# A nanobody interface on 7,8-dihydroneopterin aldolase

The target is bacterial 7,8-dihydroneopterin aldolase, an enzyme of folate biosynthesis. The site lies mostly on two helices, with nearby loops and the end of the C-terminal strand, and mixes hydrophobic side chains with charged ones. The binder is a 125-residue nanobody (VHH). All structures here are predicted, and every binding outcome is computed from them rather than measured.

Target sequence: MDKIFIRELALRCIIGIYPEERREKQDIVINVEMHVDLRKAGRSDDLNDTVDYKSIKKAILKLVENSGFQLIESLAEKIADIALANEKVQQVVVTIDKPGALRFAKASAVEITRKRS

Starting design: EVQLVESGGGLVEAGGSLRLSCVASGLISRLTVMAWFRQVPGQEREFVSHILVIVDLTYYADSVKGRFTISRDNAKNAMYLQMNELKPDDTAVYYCAAQTGTSYRYVGYEGYDFWGQGTQVTVSS

Co-folded model of the target and the binder:
């Protein structure tokens, strides 16, 4: 299956359960891997035949701007909802890195895979 | 439990406009997607448009794209369908629908848990 990526979307948001995390925004990095058949769009050069990933990126930004999730898993679920709302997207892999969250590790991270059944 | 009530249907001449409303009540905080479907007698319910509640992300069936606009008013717990440039082929009963699950079936009527009773839209030539 062909893929569209939104790579290394670096944002700041309130995320986590600890009091300092509820008060101060943290850096996160989001990667979205959308599984989409791109053959028609590649032949037509028509924007109507592909996924409008600009709109998906905008929706992710709006979600994060308004967010205060405790769990990065919950944020990842909502990002998957956004991607799969476009019927051309058959499957999505969402990765969220929370840099500096663990001593002696570069980041803690969650990766989820969701598909249209 | 979620209750959905549609309004705004009626008779309009081709080329005219109508605005449908759907008010949601009950346990609405769990809603993920709201949608409009339509049905002509003898046919299955056809997807018209949906809106992802958390960010107001919208999608449309090809047959209505550019003519119909879905929107929400979060304060009123309401969803709207602005229908412009109406054609006789748009004649149908229009249903408000909603889901709370994670089926990812946003364009299939089988993915929706809650339904209104429908409002008739008739477009005359």
């Amino acid at each position: 299956m062909d893929k569209i990526f939104i790579r290394e979307l670096a944002l700041r948001c309130i995320i986590g359960i600890y009091p300092e995390e509820r008060r101060e925004k943290q850096d996160i990095v989001i990667n979205v891997e959308m599984h989409v058949d791109l053959r028609k769009a590649g032949r037509s050069d028509d924007l109507n035949d592909t996924v409008d990933y600009k709109s998906i990126k905008k929706a992710i930004l709006k979600l994060v701007e308004n967010s205060g999730f405790q769990l990065i898993e919950s944020l990842a679920e909502k990002i998957a909802d956004i991607a799969l709302a476009n019927e051309k997207v058959q499957q999505v892999v969402v990765t969220i890195d929370k840099p500096g969250a663990l001593r002696f590790a570069k980041a803690s991270a969650v990766e989820i895979t969701r598909k249209r059944s | 439990e979620v209750q959905l009530v549609e309004s705004g249907g009626g008779l309009v001449e081709a080329g005219g406009s109508l605005r449908l409303s759907c008010v949601a009540s009950g346990l609405i905080s769990r809603l993920t997607v709201m949608a409009w479907f339509r049905q002509v007698p003898g046919q299955e319910r056809e997807f018209v448009s949906h809106i992802l509640v958390i960010v107001d992300l919208t999608y449309y069936a090809d047959s209505v794209k550019g003519r119909f606009t879905i929107s929400r008013d979060n304060a009123k717990n309401a969803m709207y369908l602005q229908m412009n440039e109406l054609k006789p082929d748009d004649t149908a009963v229009y249903y408000c629908a909603a889901q709370t699950g994670t089926s990812y079936r946003y364009v299939g009527y089988e993915g929706y848990d809650f339904w209104g009773q429908g409002t008739q839209v008739t477009v005359s030539s």

Residues are numbered sequentially along each chain, not by an antibody scheme. At the start, the binder's CDR2 lies across the helices: L52, I54, V55 and L57 cover target residues A59, L63, K78, D81 and I82, while the binder's H50 and Y59 meet target A85. In CDR3, Y104, Y106 and V107 cover target D81, L84, A85, E87, R114 and R116.

## The CDR2 and CDR3 footprints

Trial 1. Applied to the starting design, Y106F is predicted to be neutral for binding the target. This CDR3 ring rests against target L84 and A85 with or without its hydroxyl, which suggests that the ring itself does the packing. The starting design remains the best design so far.

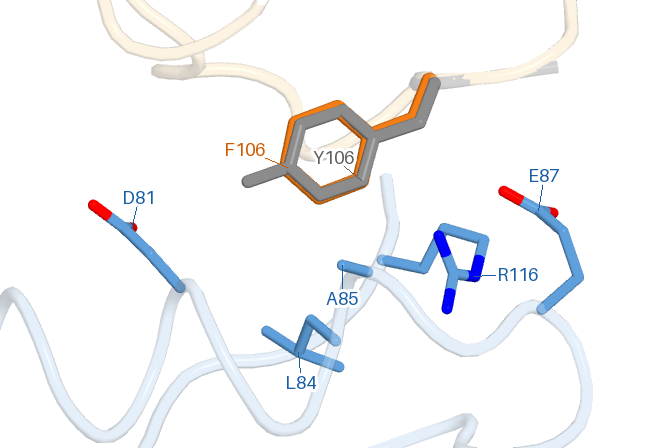
Y106F beside target D81, L84, A85, E87 and R116, with the old side chain in gray, the new one in orange and target residues in blue. These views use one predicted model apiece and draw its polar contacts as dashes; the text follows the consensus of the predictions, so the two can differ.

Trial 2. Swap in I54Q and the nanobody ends up a far weaker binder in the prediction. In CDR2, isoleucine lies against target L63 and K78, whereas the glutamine variant cannot be placed on the target with confidence. A polar amide is probably a poor match for a leucine and the hydrocarbon stem of a lysine. I54 stays.

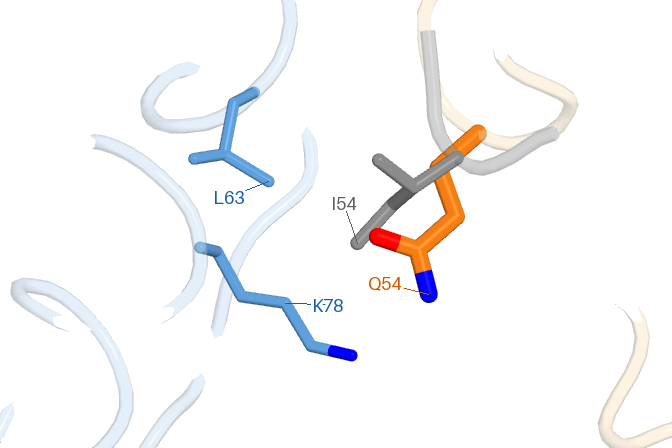
I54Q with target L63 and K78.

Trial 3. G108Q: predicted binding improves over the best design so far. Glycine at this CDR3 position has no consistent contact, and glutamine only grazes target E87. Elsewhere, the binder's H50 loses its hydrogen bond to the backbone of target A85. These contacts do not explain the gain, though replacing a flexible glycine may steady the loop. G108Q is carried forward.

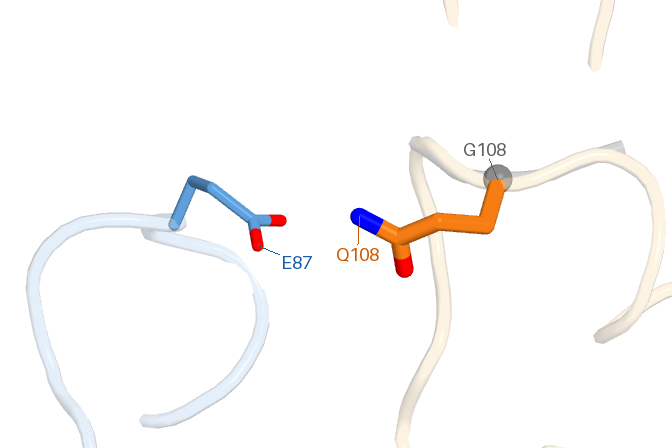
G108Q with target E87.

Trial 4. Applied to the binder that now carries Q108, L52I is predicted to be highly detrimental to binding. Leucine in CDR2 sits against target D81 and I82. Isoleucine leaves both for target A85, and the binder's V55 stops packing against target K62. The two side chains are equal in size and both hydrophobic, so shape is the likely cause: isoleucine branches closer to the backbone and fills the space differently. L52 stays.

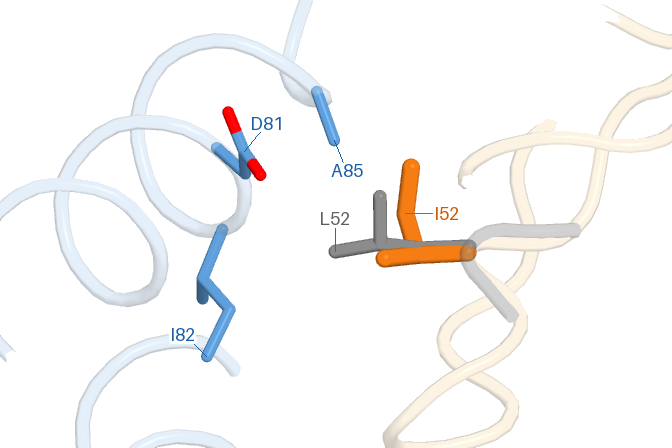
L52I with target D81, I82 and A85.

## CDR3 from target E87 to the C-terminal strand

Trial 5. Swap in V107K and the modelled binder ends up weaker. Valine packs against target E87. Lysine keeps that contact and adds a salt bridge to it, but the binder's I54 loses touch with target K78. A salt bridge has to repay the cost of taking water from two charges and ordering a long side chain, and this one may not. The change is dropped.

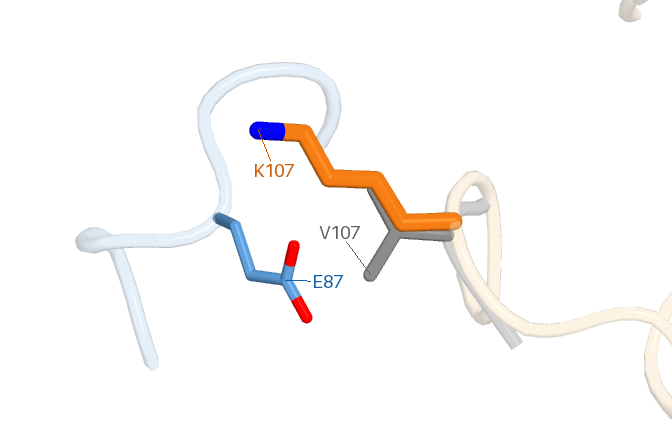
V107K with target E87.

Trial 6. Y106F, now in the presence of Q108: computed binding improves over the best design so far. Phenylalanine again lies against target L84 and A85, just as tyrosine does. A ring without a hydroxyl plausibly suits these nonpolar partners, but the contacts do not show why the same change is neutral in trial 1. Its value appears to depend on the rest of the loop. Y106F is kept alongside G108Q.

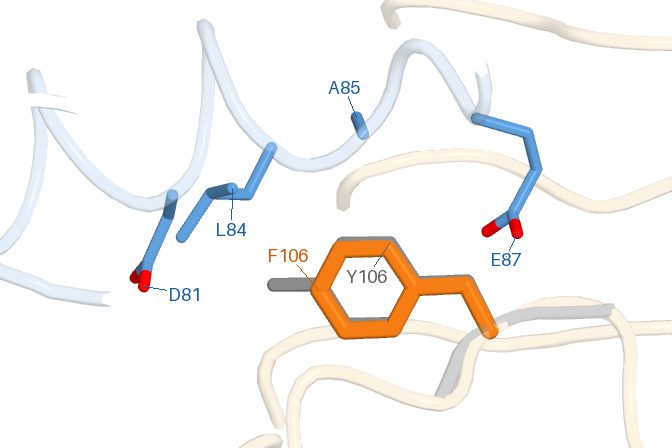
Y106F with target D81, L84, A85 and E87.

Trial 7. In this binder, V107H is predicted to be detrimental to binding the target. Histidine keeps valine's packing against target E87 and also forms a hydrogen bond to it. As with lysine, an added polar interaction comes with a poorer result, which suggests that a compact nonpolar side chain fits here better than a larger partner for the carboxylate. V107 stays.

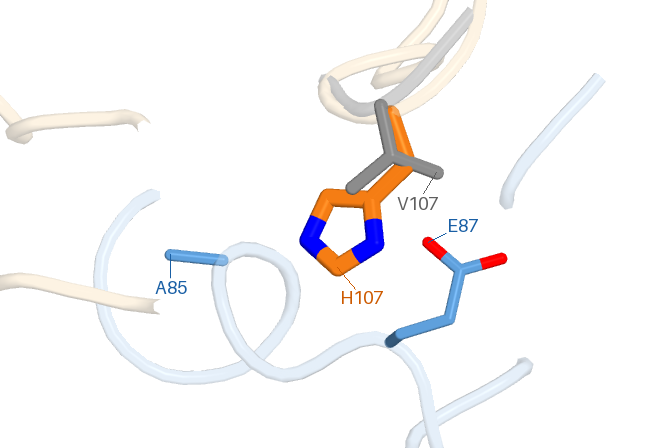
V107H with target A85 and E87.

Trial 8. Swap in Y104W and the design is expected to bind more weakly. Tyrosine nestles among target D81, L84, R114 and R116, with a backbone hydrogen bond to R116. Tryptophan retains most of this but trades the packing against D81 for a hydrogen bond, and the binder's R105 gains a contact with target S117. The contacts give no clear reason for the decline; the larger ring may simply fit less comfortably. Y104 stays.

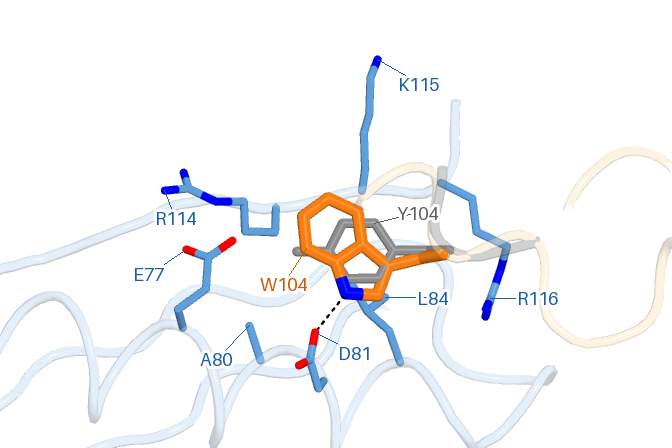
Y104W with target residues including D81, L84, R114 and R116.

## CDR2 beside target K62

Trial 9. D56L: predicted binding deteriorates sharply versus the best design so far. Aspartate and leucine both make only glancing contact with target K62, and the differences appear elsewhere. The binder's T32, H50 and I54 lose their packing against target D81, A85 and L63 respectively, while its L52 picks up A85. This pattern suggests a shift in how the binder sits on the helices. The change is dropped.

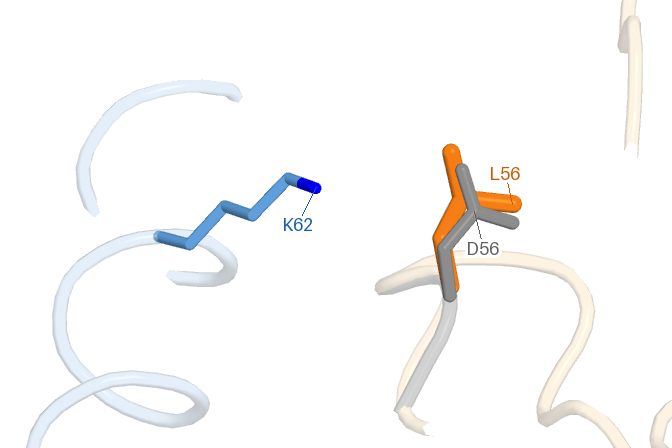
D56L with target K62.

Trial 10. Applied to the same binder, D56Q is predicted to be strongly detrimental. Glutamine also just brushes target K62, and the same contacts are lost and gained as with leucine. Since a polar replacement fails as a nonpolar one does, polarity alone seems insufficient. Aspartate's charge or short length may hold CDR2 in shape, so that it matters despite scarcely reaching the target. D56 stays.

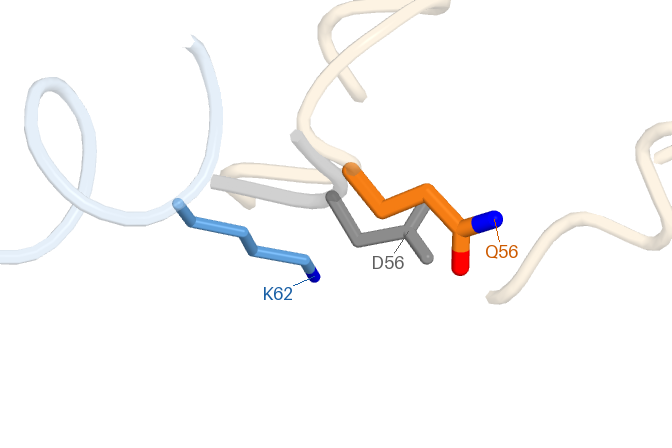
D56Q with target K62.

## Around target D81 and I82

Trial 11. Swap in Y104Q and the nanobody ends up a much weaker binder by prediction. Tyrosine spans target D81, L84, R114 and R116, but with glutamine no reliable bound arrangement emerges. The likely loss is the broad ring surface, which can lie against leucine and arginine side chains in a way that a slim, flexible amide cannot. Y104 is retained.

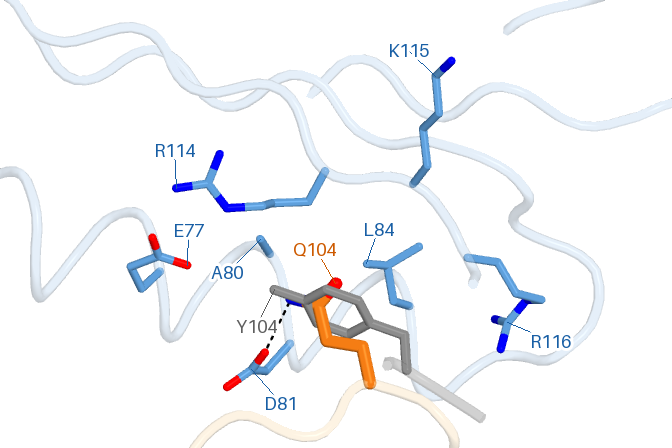
Y104Q with target residues including D81, L84, R114 and R116.

Trial 12. V55W: modelled binding falls far below that of the best design so far. Valine in CDR2 tucks against target K62, L63 and I82 and makes a backbone hydrogen bond to K62. The tryptophan variant yields no trustworthy placement. The space between the helices probably has room for a small hydrophobic group but not for an indole. V55 stays.

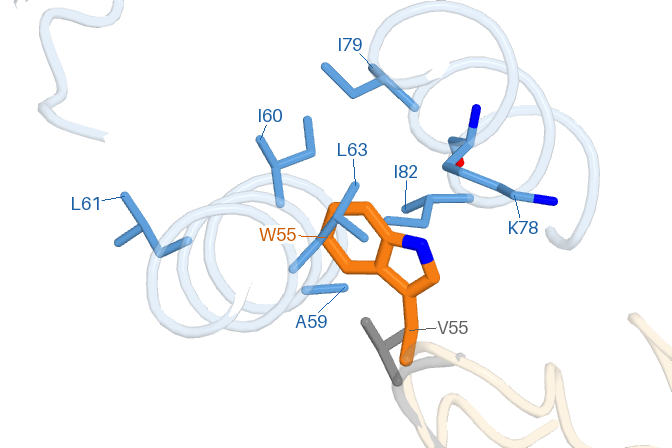
V55W laid onto the earlier design's pose, with target residues including A59, L63, K78 and I82.

Trial 13. Applied to this binder, T32R is predicted to be beneficial for binding the target. Threonine in CDR1 simply rests against target D81, whereas arginine forms a salt bridge with it. The binder's L57 also gains packing against target I82, while its S103 loses hydrogen bonding to target S117. Pairing opposite charges next to the hydrophobic contacts, together with the added packing, plausibly outweighs that loss. T32R joins Y106F and G108Q.

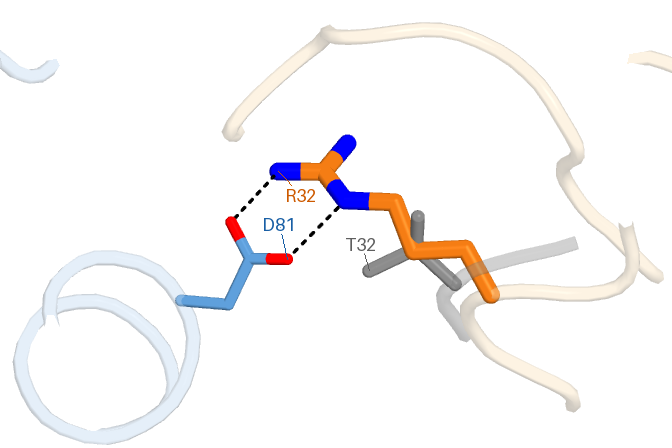
T32R with target D81.

## CDR3 over target L84, A85 and E87

Trial 14. Swap in Y104E and predicted binding ends up far weaker. Glutamate still touches target L84 and R116 and keeps the backbone hydrogen bond to R116, but tyrosine's contacts with target D81 and R114 are gone. The nearby arginines might seem to invite an acid, yet no salt bridge appears. Loss of the ring is the likely cost, perhaps compounded by repulsion from D81. The change is dropped.

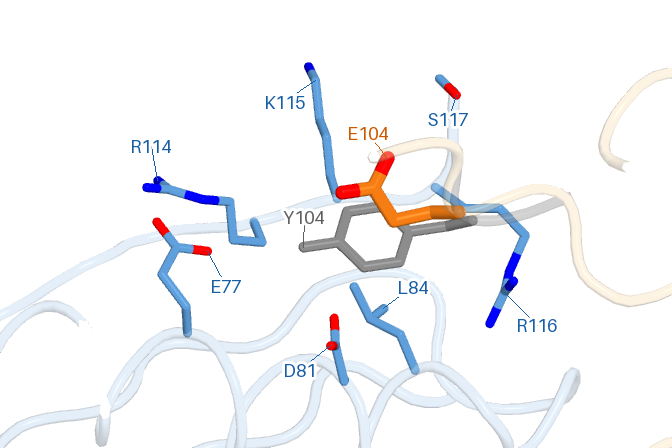
Y104E with target residues including D81, L84, R114 and R116.

Trial 15. F106H: computed binding deteriorates versus the best design so far. Phenylalanine covers target L84 and A85, while histidine reaches only A85. A smaller, more polar ring is presumably less suited to this nonpolar patch, given that both tyrosine and phenylalanine keep the leucine contact. F106 stays.

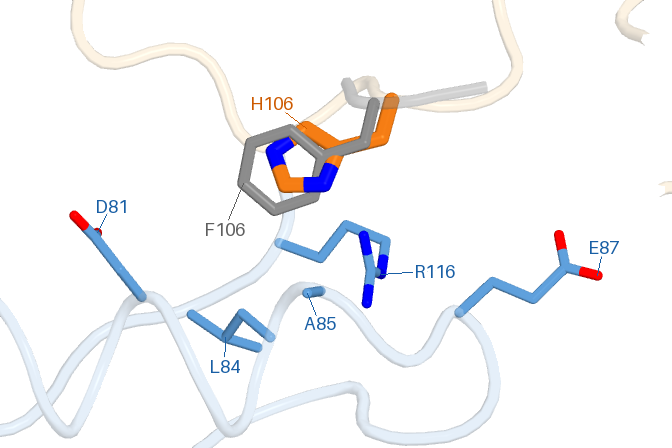
F106H with target D81, L84, A85, E87 and R116.

Trial 16. In this binder, Q108D is predicted to be about neutral for binding. Glutamine's faint contact with target E87 disappears, and aspartate finds no lasting partner. This suggests that the gain in trial 3 owes more to replacing glycine than to any particular interaction with E87. The best design so far keeps Q108.

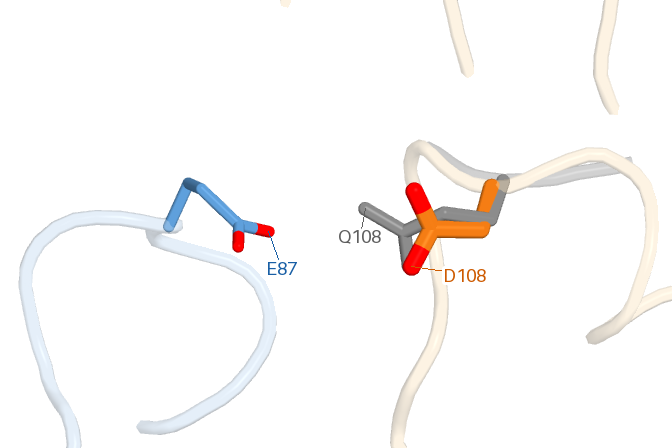
Q108D with target E87.

## The whole interface

The best design overall is T32R+Y106F+G108Q. It is predicted to bind far better than the starting design, and its interface is modelled with confidence.

Final design: EVQLVESGGGLVEAGGSLRLSCVASGLISRLRVMAWFRQVPGQEREFVSHILVIVDLTYYADSVKGRFTISRDNAKNAMYLQMNELKPDDTAVYYCAAQTGTSYRFVQYEGYDFWGQGTQVTVSS

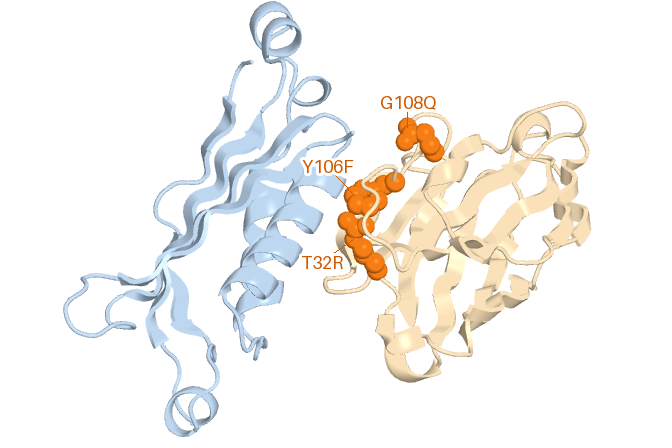
The final complex, with the target in pale blue, the binder in pale orange and the side chains changed by T32R+Y106F+G108Q as orange spheres.

On the helices, the predictions favor closely fitted aliphatic side chains in CDR2: L52 against target D81 and I82, I54 against target L63 and K78, and V55 against target K62, L63 and I82. Different branching at 52, an amide at 54 and a bulky ring at 55 each carry a large predicted cost. So does replacing the binder's D56 with leucine or glutamine, although it hardly meets the target.

In CDR3, they favor tyrosine at 104, where tryptophan is poorer and glutamine or glutamate far poorer, and phenylalanine at 106 over target L84 and A85, where histidine falls short. Valine is preferred at 107. At 108, glutamine does better than glycine, and aspartate serves about as well as glutamine.

Added charge is favored at binder position 32, where arginine pairs with target D81. The predictions argue against reaching for target E87 with lysine or histidine at 107, and against giving up well-fitted nonpolar packing just to gain a polar bond.